Shaping an antibody to the surface of an MmcQ/YjbR protein

A surface where charged side chains sit beside aromatic rings and exposed backbone poses a chemical problem. Covering its nonpolar parts can stabilize a complex, but any polar group buried along the way gives up water and needs a new partner. Here the surface belongs to an MmcQ/YjbR family DNA-binding protein from Brevundimonas, and the binder is an antibody Fv. The structures and binding outcomes that follow are all computer predictions, with nothing measured at the bench.

Target: MTKDEVDALIMALPGAEHSTAYGQPCWRIAGKFLTRLRAEDDSLALDVGSIERRDMLVEVDPEVFHITDHYRPYAYALIRIERVDPDWLKAELASRWRKVALAKLRKAHPEMAEAG

Starting antibody: VH: DVQLQESGPSLVKPSQTLSLTCSVTGDTISIQLVSWIRKFPGNRLEYMGYVDINGNVFYNPSLKSRISITRDTSKNQYYLDLNSVTTEDTATYYCANEDGDYWGQGTLVTVSA VL: DIVLTQSPATLSVTPGNSVSLSCRASQSVLKFLHWYQQKSHESPRLLIKFANKLESGIPSRFSGSGSGTDFTLSINSVETEDFGMYFCQQLLYQPYTFGGGTKLEIK

Predicted starting complex, target first:
Amino acid sequence: MTKDEVDALIMALPGAEHSTAYGQPCWRIAGKFLTRLRAEDDSLALDVGSIERRDMLVEVDPEVFHITDHYRPYAYALIRIERVDPDWLKAELASRWRKVALAKLRKAHPEMAEAG
Amino acid sequence: DVQLQESGPSLVKPSQTLSLTCSVTGDTISIQLVSWIRKFPGNRLEYMGYVDINGNVFYNPSLKSRISITRDTSKNQYYLDLNSVTTEDTATYYCANEDGDYWGQGTLVTVSA
Amino acid sequence: DIVLTQSPATLSVTPGNSVSLSCRASQSVLKFLHWYQQKSHESPRLLIKFANKLESGIPSRFSGSGSGTDFTLSINSVETEDFGMYFCQQLLYQPYTFGGGTKLEIK
């Protein structure tokens, strides 16, 4: 995927916005951090739910998923956007949206909130 | 409301260290990061780097061997040190917050023998 | 480094007319682009965040558009206080580079 395709995918989520976190560009869901694009390697840093799942993704598909030592204690996977399947990323972003979005926003978008 | 103000010498000799202070007053809690930017004669702006409230830094690679950005949270002050200056470092120096909605007034630093 | 090319370098306009200023990035910066105004002997003033978000306190005659590599700052019905320099800045890839500027001057 290109950067612009990833941006379009993220911005389709209810409440998505461009923002910054600690001086770095990021996307938020109604003020809550969602993900960021790493300048170093054009990888999305995304919380995938658990360290165990992150390690499984990296093991199964290291061309798409990786980590650096900084991320080792966190449930973040680094996702190479040029290699990732768009449908997988769309589903993963929607899953993360359900965990990040506050109750008011989830109630306003019940089809998206219930899909997980 | 937040105010940023640069201070330091207006004249520095070649090969010396340029040292500037950015003082933050007012609603200082809203400041998460301070950047340093300089404007050369001829209106060219250069992003020099930042330090955030946690002490993380970024330095422009063109300056990396010469630049240091530090802070003192107890004083709400942020510091720029630029080593081994030449006349090409003559510029107006600004500090600014993360979003770029607050800038200091700028301070002109001339590097001359 | 991301190069931002602003055009034209100078734009002469009669007050009351509308203008558009261009900023082109050497690669996509998505919507991570800010616009600033700088008058003589003043600090830069933020006008537009993230390509199209008008900063609080900025007159509604200012607007921004674009995404990716091509960005536009528009000023509807230019006022005498609008004359000065205009800069774009990208905030996707460090260093967060600035464009070379456009000077807006009275015709």

Numbering runs sequentially along each chain. Antibody residues are marked VH or VL, and unmarked residues are the target's. The site spans a helix bearing Lys3, Asp4 and Asp7, strands bearing His18 to Ala21 and Gln24 to Trp27, and the connecting loop of Tyr22 and Gly23.

The first variant has tryptophan in place of VH Tyr50 and phenylalanine in place of VL Tyr93, and is predicted to impair binding severely. In the starting design, VH Tyr50 in CDR-H2 hydrogen-bonds to Gln24, while VL Tyr93 in CDR-L3 bonds to Lys3 and Asp42 and rests against Lys3 and Ala39. The variant yields no reliable bound structure. Losing either hydroxyl could matter, but the two effects cannot be separated.

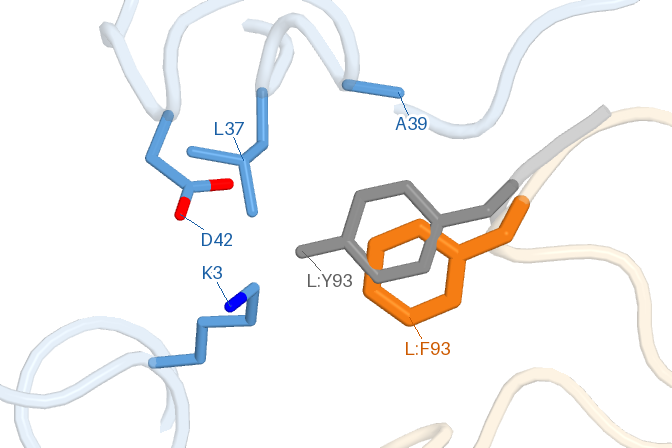
Phenylalanine in place of VL Tyr93 near Lys3, Ala39 and Asp42, with the old side chain gray, the new one orange and target residues blue. Each close-up shows one of several predicted models, with close polar atoms joined by dashes; the text follows the consensus of the predictions, so the two can differ.

Lysine in place of VL Leu92 is also predicted to impair binding greatly. This CDR-L3 leucine lies against Pro25, and with lysine the antibody's placement becomes uncertain. A positive charge is probably ill suited to a spot beside a nonpolar ring and near Lys3.

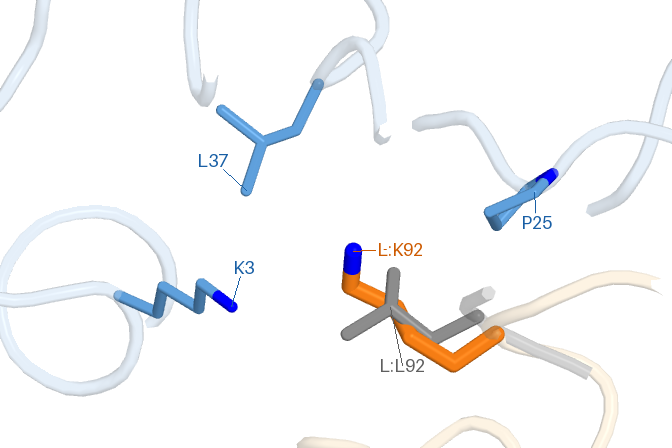
Lysine in place of VL Leu92, with Lys3, Pro25 and Leu37.

With methionine in place of VL Ser28, predicted binding falls sharply. The serine, in CDR-L1, hydrogen-bonds to Asp4 and, through its backbone, to Lys3. No dependable complex emerges with methionine, which is bulkier and has no hydroxyl to offer the carboxylate.

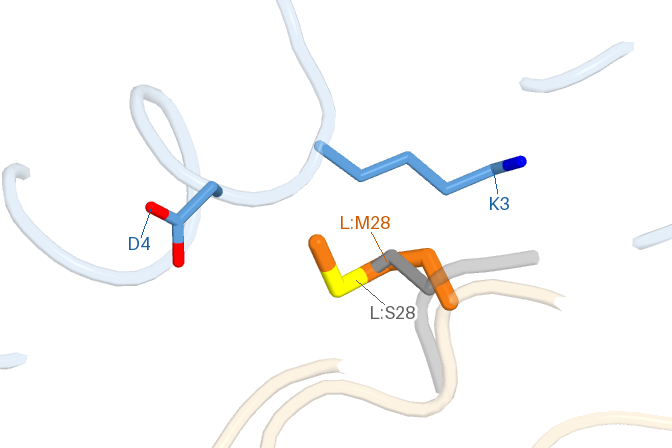
Methionine in place of VL Ser28, beside Lys3 and Asp4.

Asparagine in place of VH Asp99 brings another large predicted loss. The CDR-H3 aspartate only grazes Thr20, whereas asparagine forms a hydrogen bond to it. The contacts do not explain this result, which shows that an added bond need not mean a better interface.

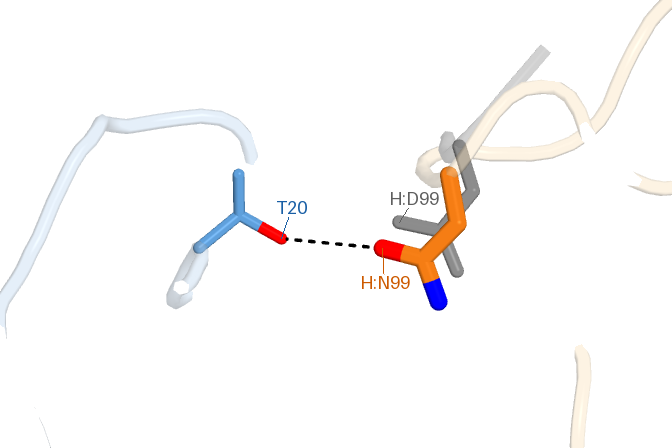
Asparagine in place of VH Asp99, next to Thr20.

Glycine in place of VL Tyr96 is predicted to impair binding. From CDR-L3, the tyrosine hydrogen-bonds to the backbone of Gly23, while glycine makes no lasting contact. A long side chain with a polar tip seems necessary to reach the target's loop.

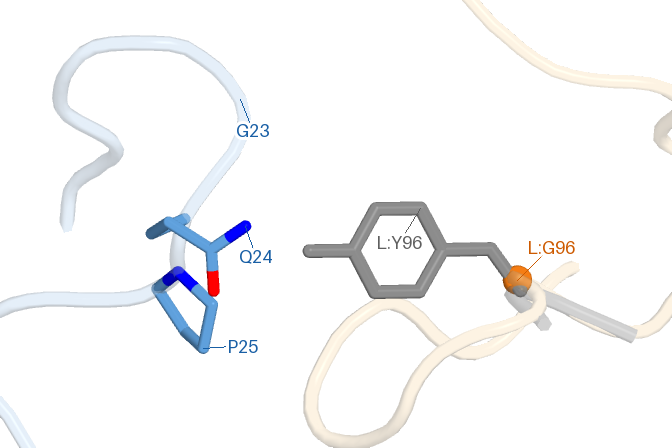
Glycine in place of VL Tyr96, with Gly23, Gln24 and Pro25.

Alanine in place of VL Ser28 is predicted to impair binding heavily. The serine's bonds to Lys3 and Asp4 again give way to an unresolved binding mode. Since a small side chain fares as poorly as methionine, the missing hydroxyl is a likelier cause than crowding.

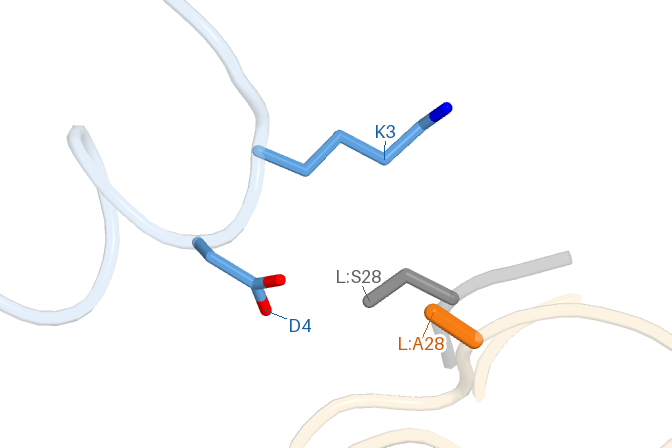
Alanine in place of VL Ser28, beside Lys3 and Asp4.

Glycine in place of VL Lys31 is predicted to improve binding, and this variant becomes the best design so far. The CDR-L1 lysine leans on His18, which glycine hardly reaches. However, VL Phe32 now extends its contact to Cys26 and Trp27, and VL Lys53 gains a salt bridge with Glu17, although VL Gln27 loses its hydrogen bond to Lys3. Removing the side chain may let its neighbors settle closer to the target.

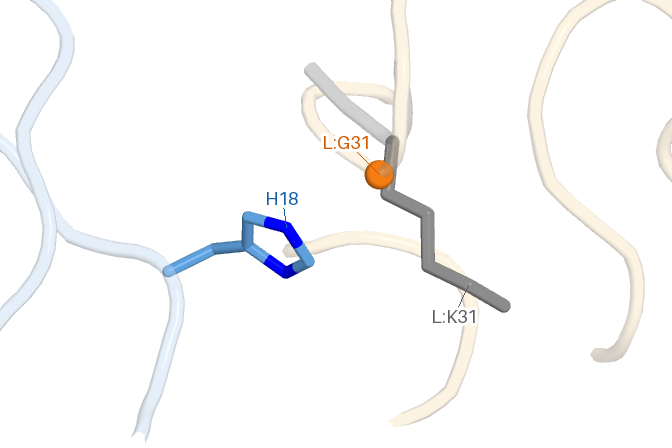
Glycine in place of VL Lys31, next to His18.

Threonine in place of VL Phe32 causes a steep drop in predicted binding relative to that new design. The CDR-L1 ring covers His18, Pro25, Cys26 and Trp27, and without it no trustworthy complex is found. Threonine is presumably too small and polar to span this patch.

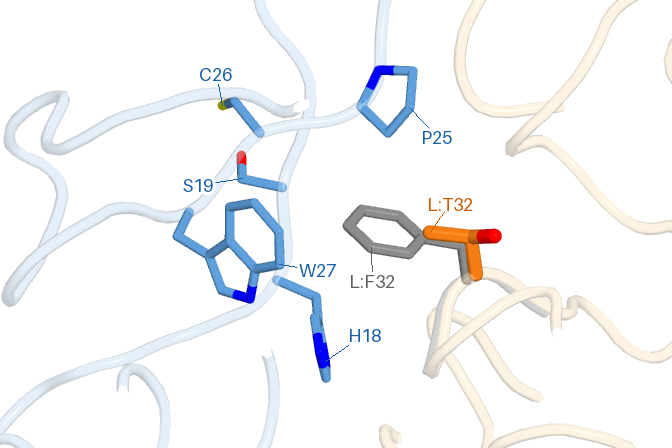
Threonine in place of VL Phe32, with His18, Pro25, Cys26 and Trp27.

Phenylalanine in place of VL Leu30 is predicted to impair binding severely. The leucine, also in CDR-L1, nestles among Lys3, Asp4, Asp7 and Trp27, while the variant has no well-defined bound position. A rigid ring may be too large for this space against the helix.

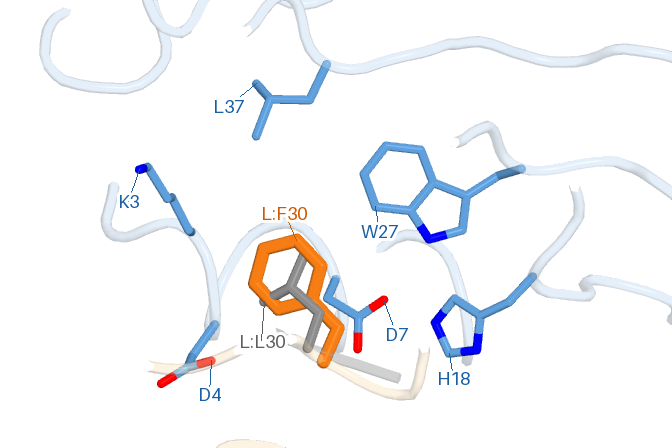
Phenylalanine in place of VL Leu30, among Lys3, Asp4, Asp7 and Trp27.

With aspartate in place of VH Leu33, predicted binding weakens. The CDR-H1 leucine just brushes Tyr22 and Gly23, and aspartate makes a hydrogen bond to the Gly23 backbone. That bond may not repay the cost of stripping water from a carboxylate.

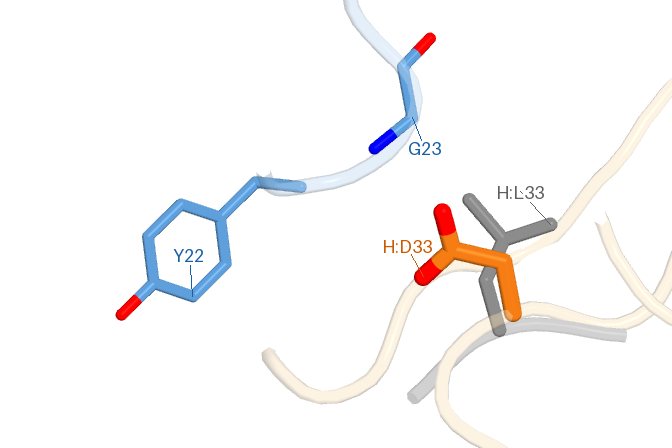
Aspartate in place of VH Leu33, near Tyr22 and Gly23.

Phenylalanine in place of VL Leu92 is predicted to improve binding and joins VL Gly31 in the best design so far. Where leucine meets only Pro25, the ring also reaches Lys3 and Leu37. Taken with the lysine result, this suggests a recess that favors nonpolar bulk.

Other contacts shift too. VH Leu33 settles against Tyr22, and VH Tyr50 trades its bond to Gln24 for one to the Tyr22 backbone, coming to rest on Gly23. VH Glu98 no longer lies against Gly23, and VL Tyr93 loses its bond to Asp42.

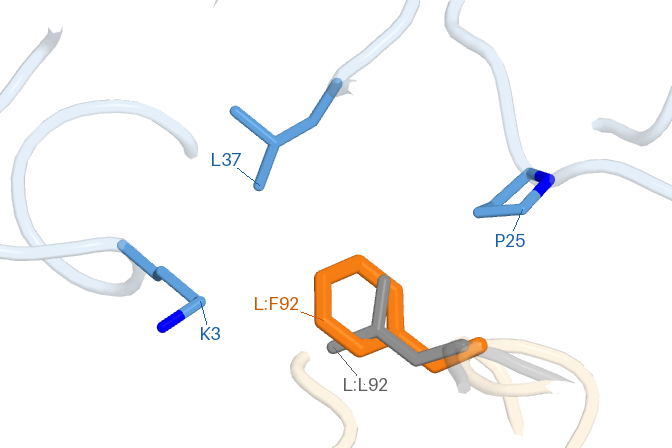
Phenylalanine in place of VL Leu92, with Lys3, Pro25 and Leu37.

Asparagine in place of VL Leu30, together with tryptophan in place of VL Phe50, is predicted to impair binding greatly. The leucine fits against the helix and Trp27, and the CDR-L2 phenylalanine lies along His18, Ser19 and Thr20. The variant cannot be placed with confidence. Added polarity at the first position or added bulk at the second could be responsible.

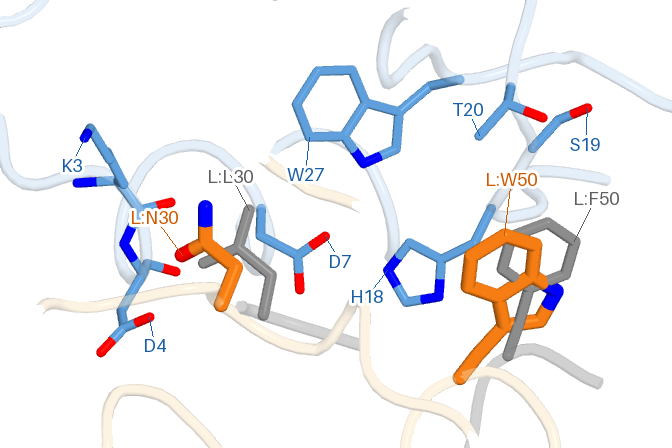
Asparagine in place of VL Leu30 and tryptophan in place of VL Phe50, with Lys3, Asp7, His18, Thr20 and Trp27.

Lysine in place of VL Gly31, combined with glutamine in place of VL Tyr96, lowers predicted binding. The restored lysine leans on His18 again, and VL Phe32 loses touch with Trp27. Glutamine makes no persistent contact where tyrosine bonds to the backbone of Gly23 and Gln24. Both changes agree with the earlier single replacements, though their shares of the loss are unknown.

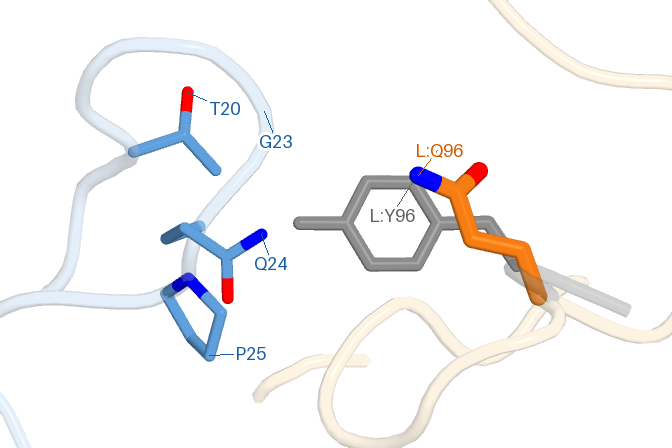
Glutamine in place of VL Tyr96, with Thr20, Gly23, Gln24 and Pro25.

Valine in place of VL Leu30, paired with tryptophan in place of VL Phe32, is predicted to improve binding, so both enter the best design so far. Valine keeps contact with Lys3 and Asp7 but gives up Asp4 and Trp27. Tryptophan covers the same patch as phenylalanine and adds a hydrogen bond to the Ser19 backbone, presumably through its indole NH. The smaller residue may make room for the larger, but neither can be credited alone.

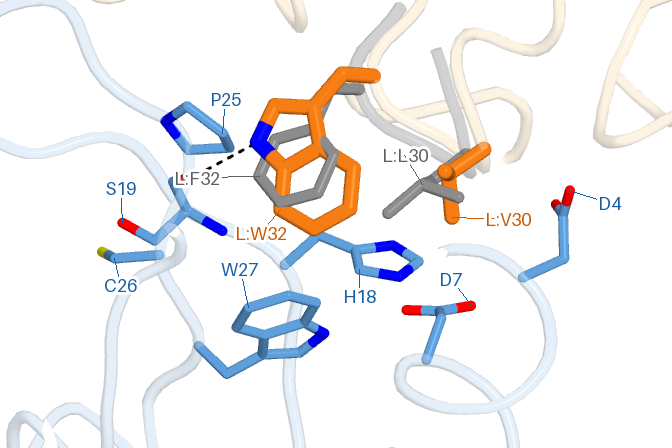
Tryptophan in place of VL Phe32 and valine in place of VL Leu30, with Asp7, His18, Ser19, Pro25 and Trp27.

Histidine in place of VL Trp32, along with leucine in place of VL Phe50, leaves predicted binding far weaker. Histidine retains only the contact with Pro25, and leucine merely skims His18 and Ser19. VH Tyr50 loses its hold on Tyr22 and Gly23, and VH Glu98 stops resting on Thr20. VL Gln27, Val30 and Tyr93 pick up contacts with Lys3, His18 and Ala39, respectively, but these apparently cannot offset shrinking both side chains over the strands.

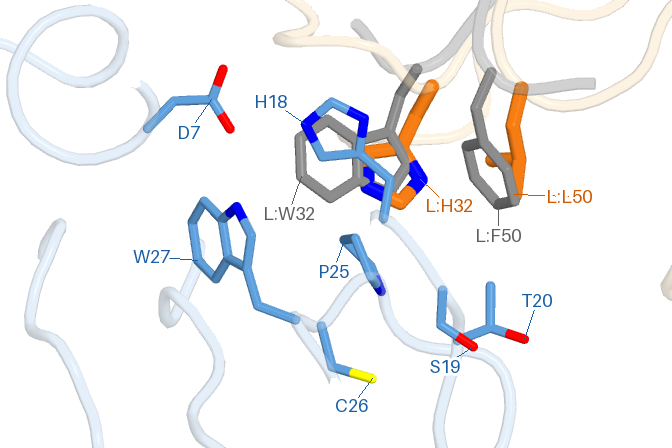
Histidine in place of VL Trp32 and leucine in place of VL Phe50, with His18, Ser19, Thr20, Pro25 and Trp27.

The best design overall therefore carries VL Val30, Gly31, Trp32 and Phe92, with VH unchanged. It is predicted to bind far better than the starting antibody, through a confidently modelled interface.

Final antibody: VH: DVQLQESGPSLVKPSQTLSLTCSVTGDTISIQLVSWIRKFPGNRLEYMGYVDINGNVFYNPSLKSRISITRDTSKNQYYLDLNSVTTEDTATYYCANEDGDYWGQGTLVTVSA VL: DIVLTQSPATLSVTPGNSVSLSCRASQSVVGWLHWYQQKSHESPRLLIKFANKLESGIPSRFSGSGSGTDFTLSINSVETEDFGMYFCQQLFYQPYTFGGGTKLEIK

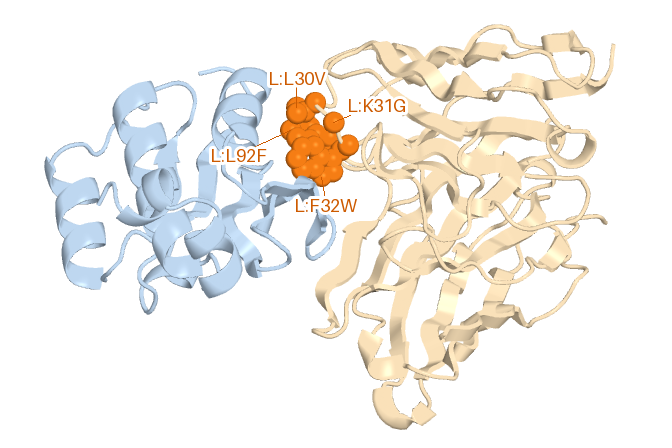
The final complex, with the target pale blue, the antibody pale orange and the side chains that differ from the start as orange spheres.

For this target, the predictions favor broad aromatic cover with a few well-placed hydrogen bonds. They point to a large ring at VL 32 over His18 and Pro25 to Trp27, phenylalanine at VL 92 against Lys3, Pro25 and Leu37, and keeping VL Phe50 along His18 to Thr20. Beside these, they prefer a modest aliphatic residue at VL 30 and glycine at VL 31. Polar anchoring comes from VL Ser28 at Asp4, and from VL Tyr96, VL Gln94, VH Tyr50 and VH Glu98 at the backbone of the Tyr22 and Gly23 loop.

The predictions argue against charge at VL 92 or VH 33, a ring at VL 30, a small side chain at VL 32, giving up VL Ser28 or VL Tyr96, and asparagine at VH 99, despite the hydrogen bond it adds.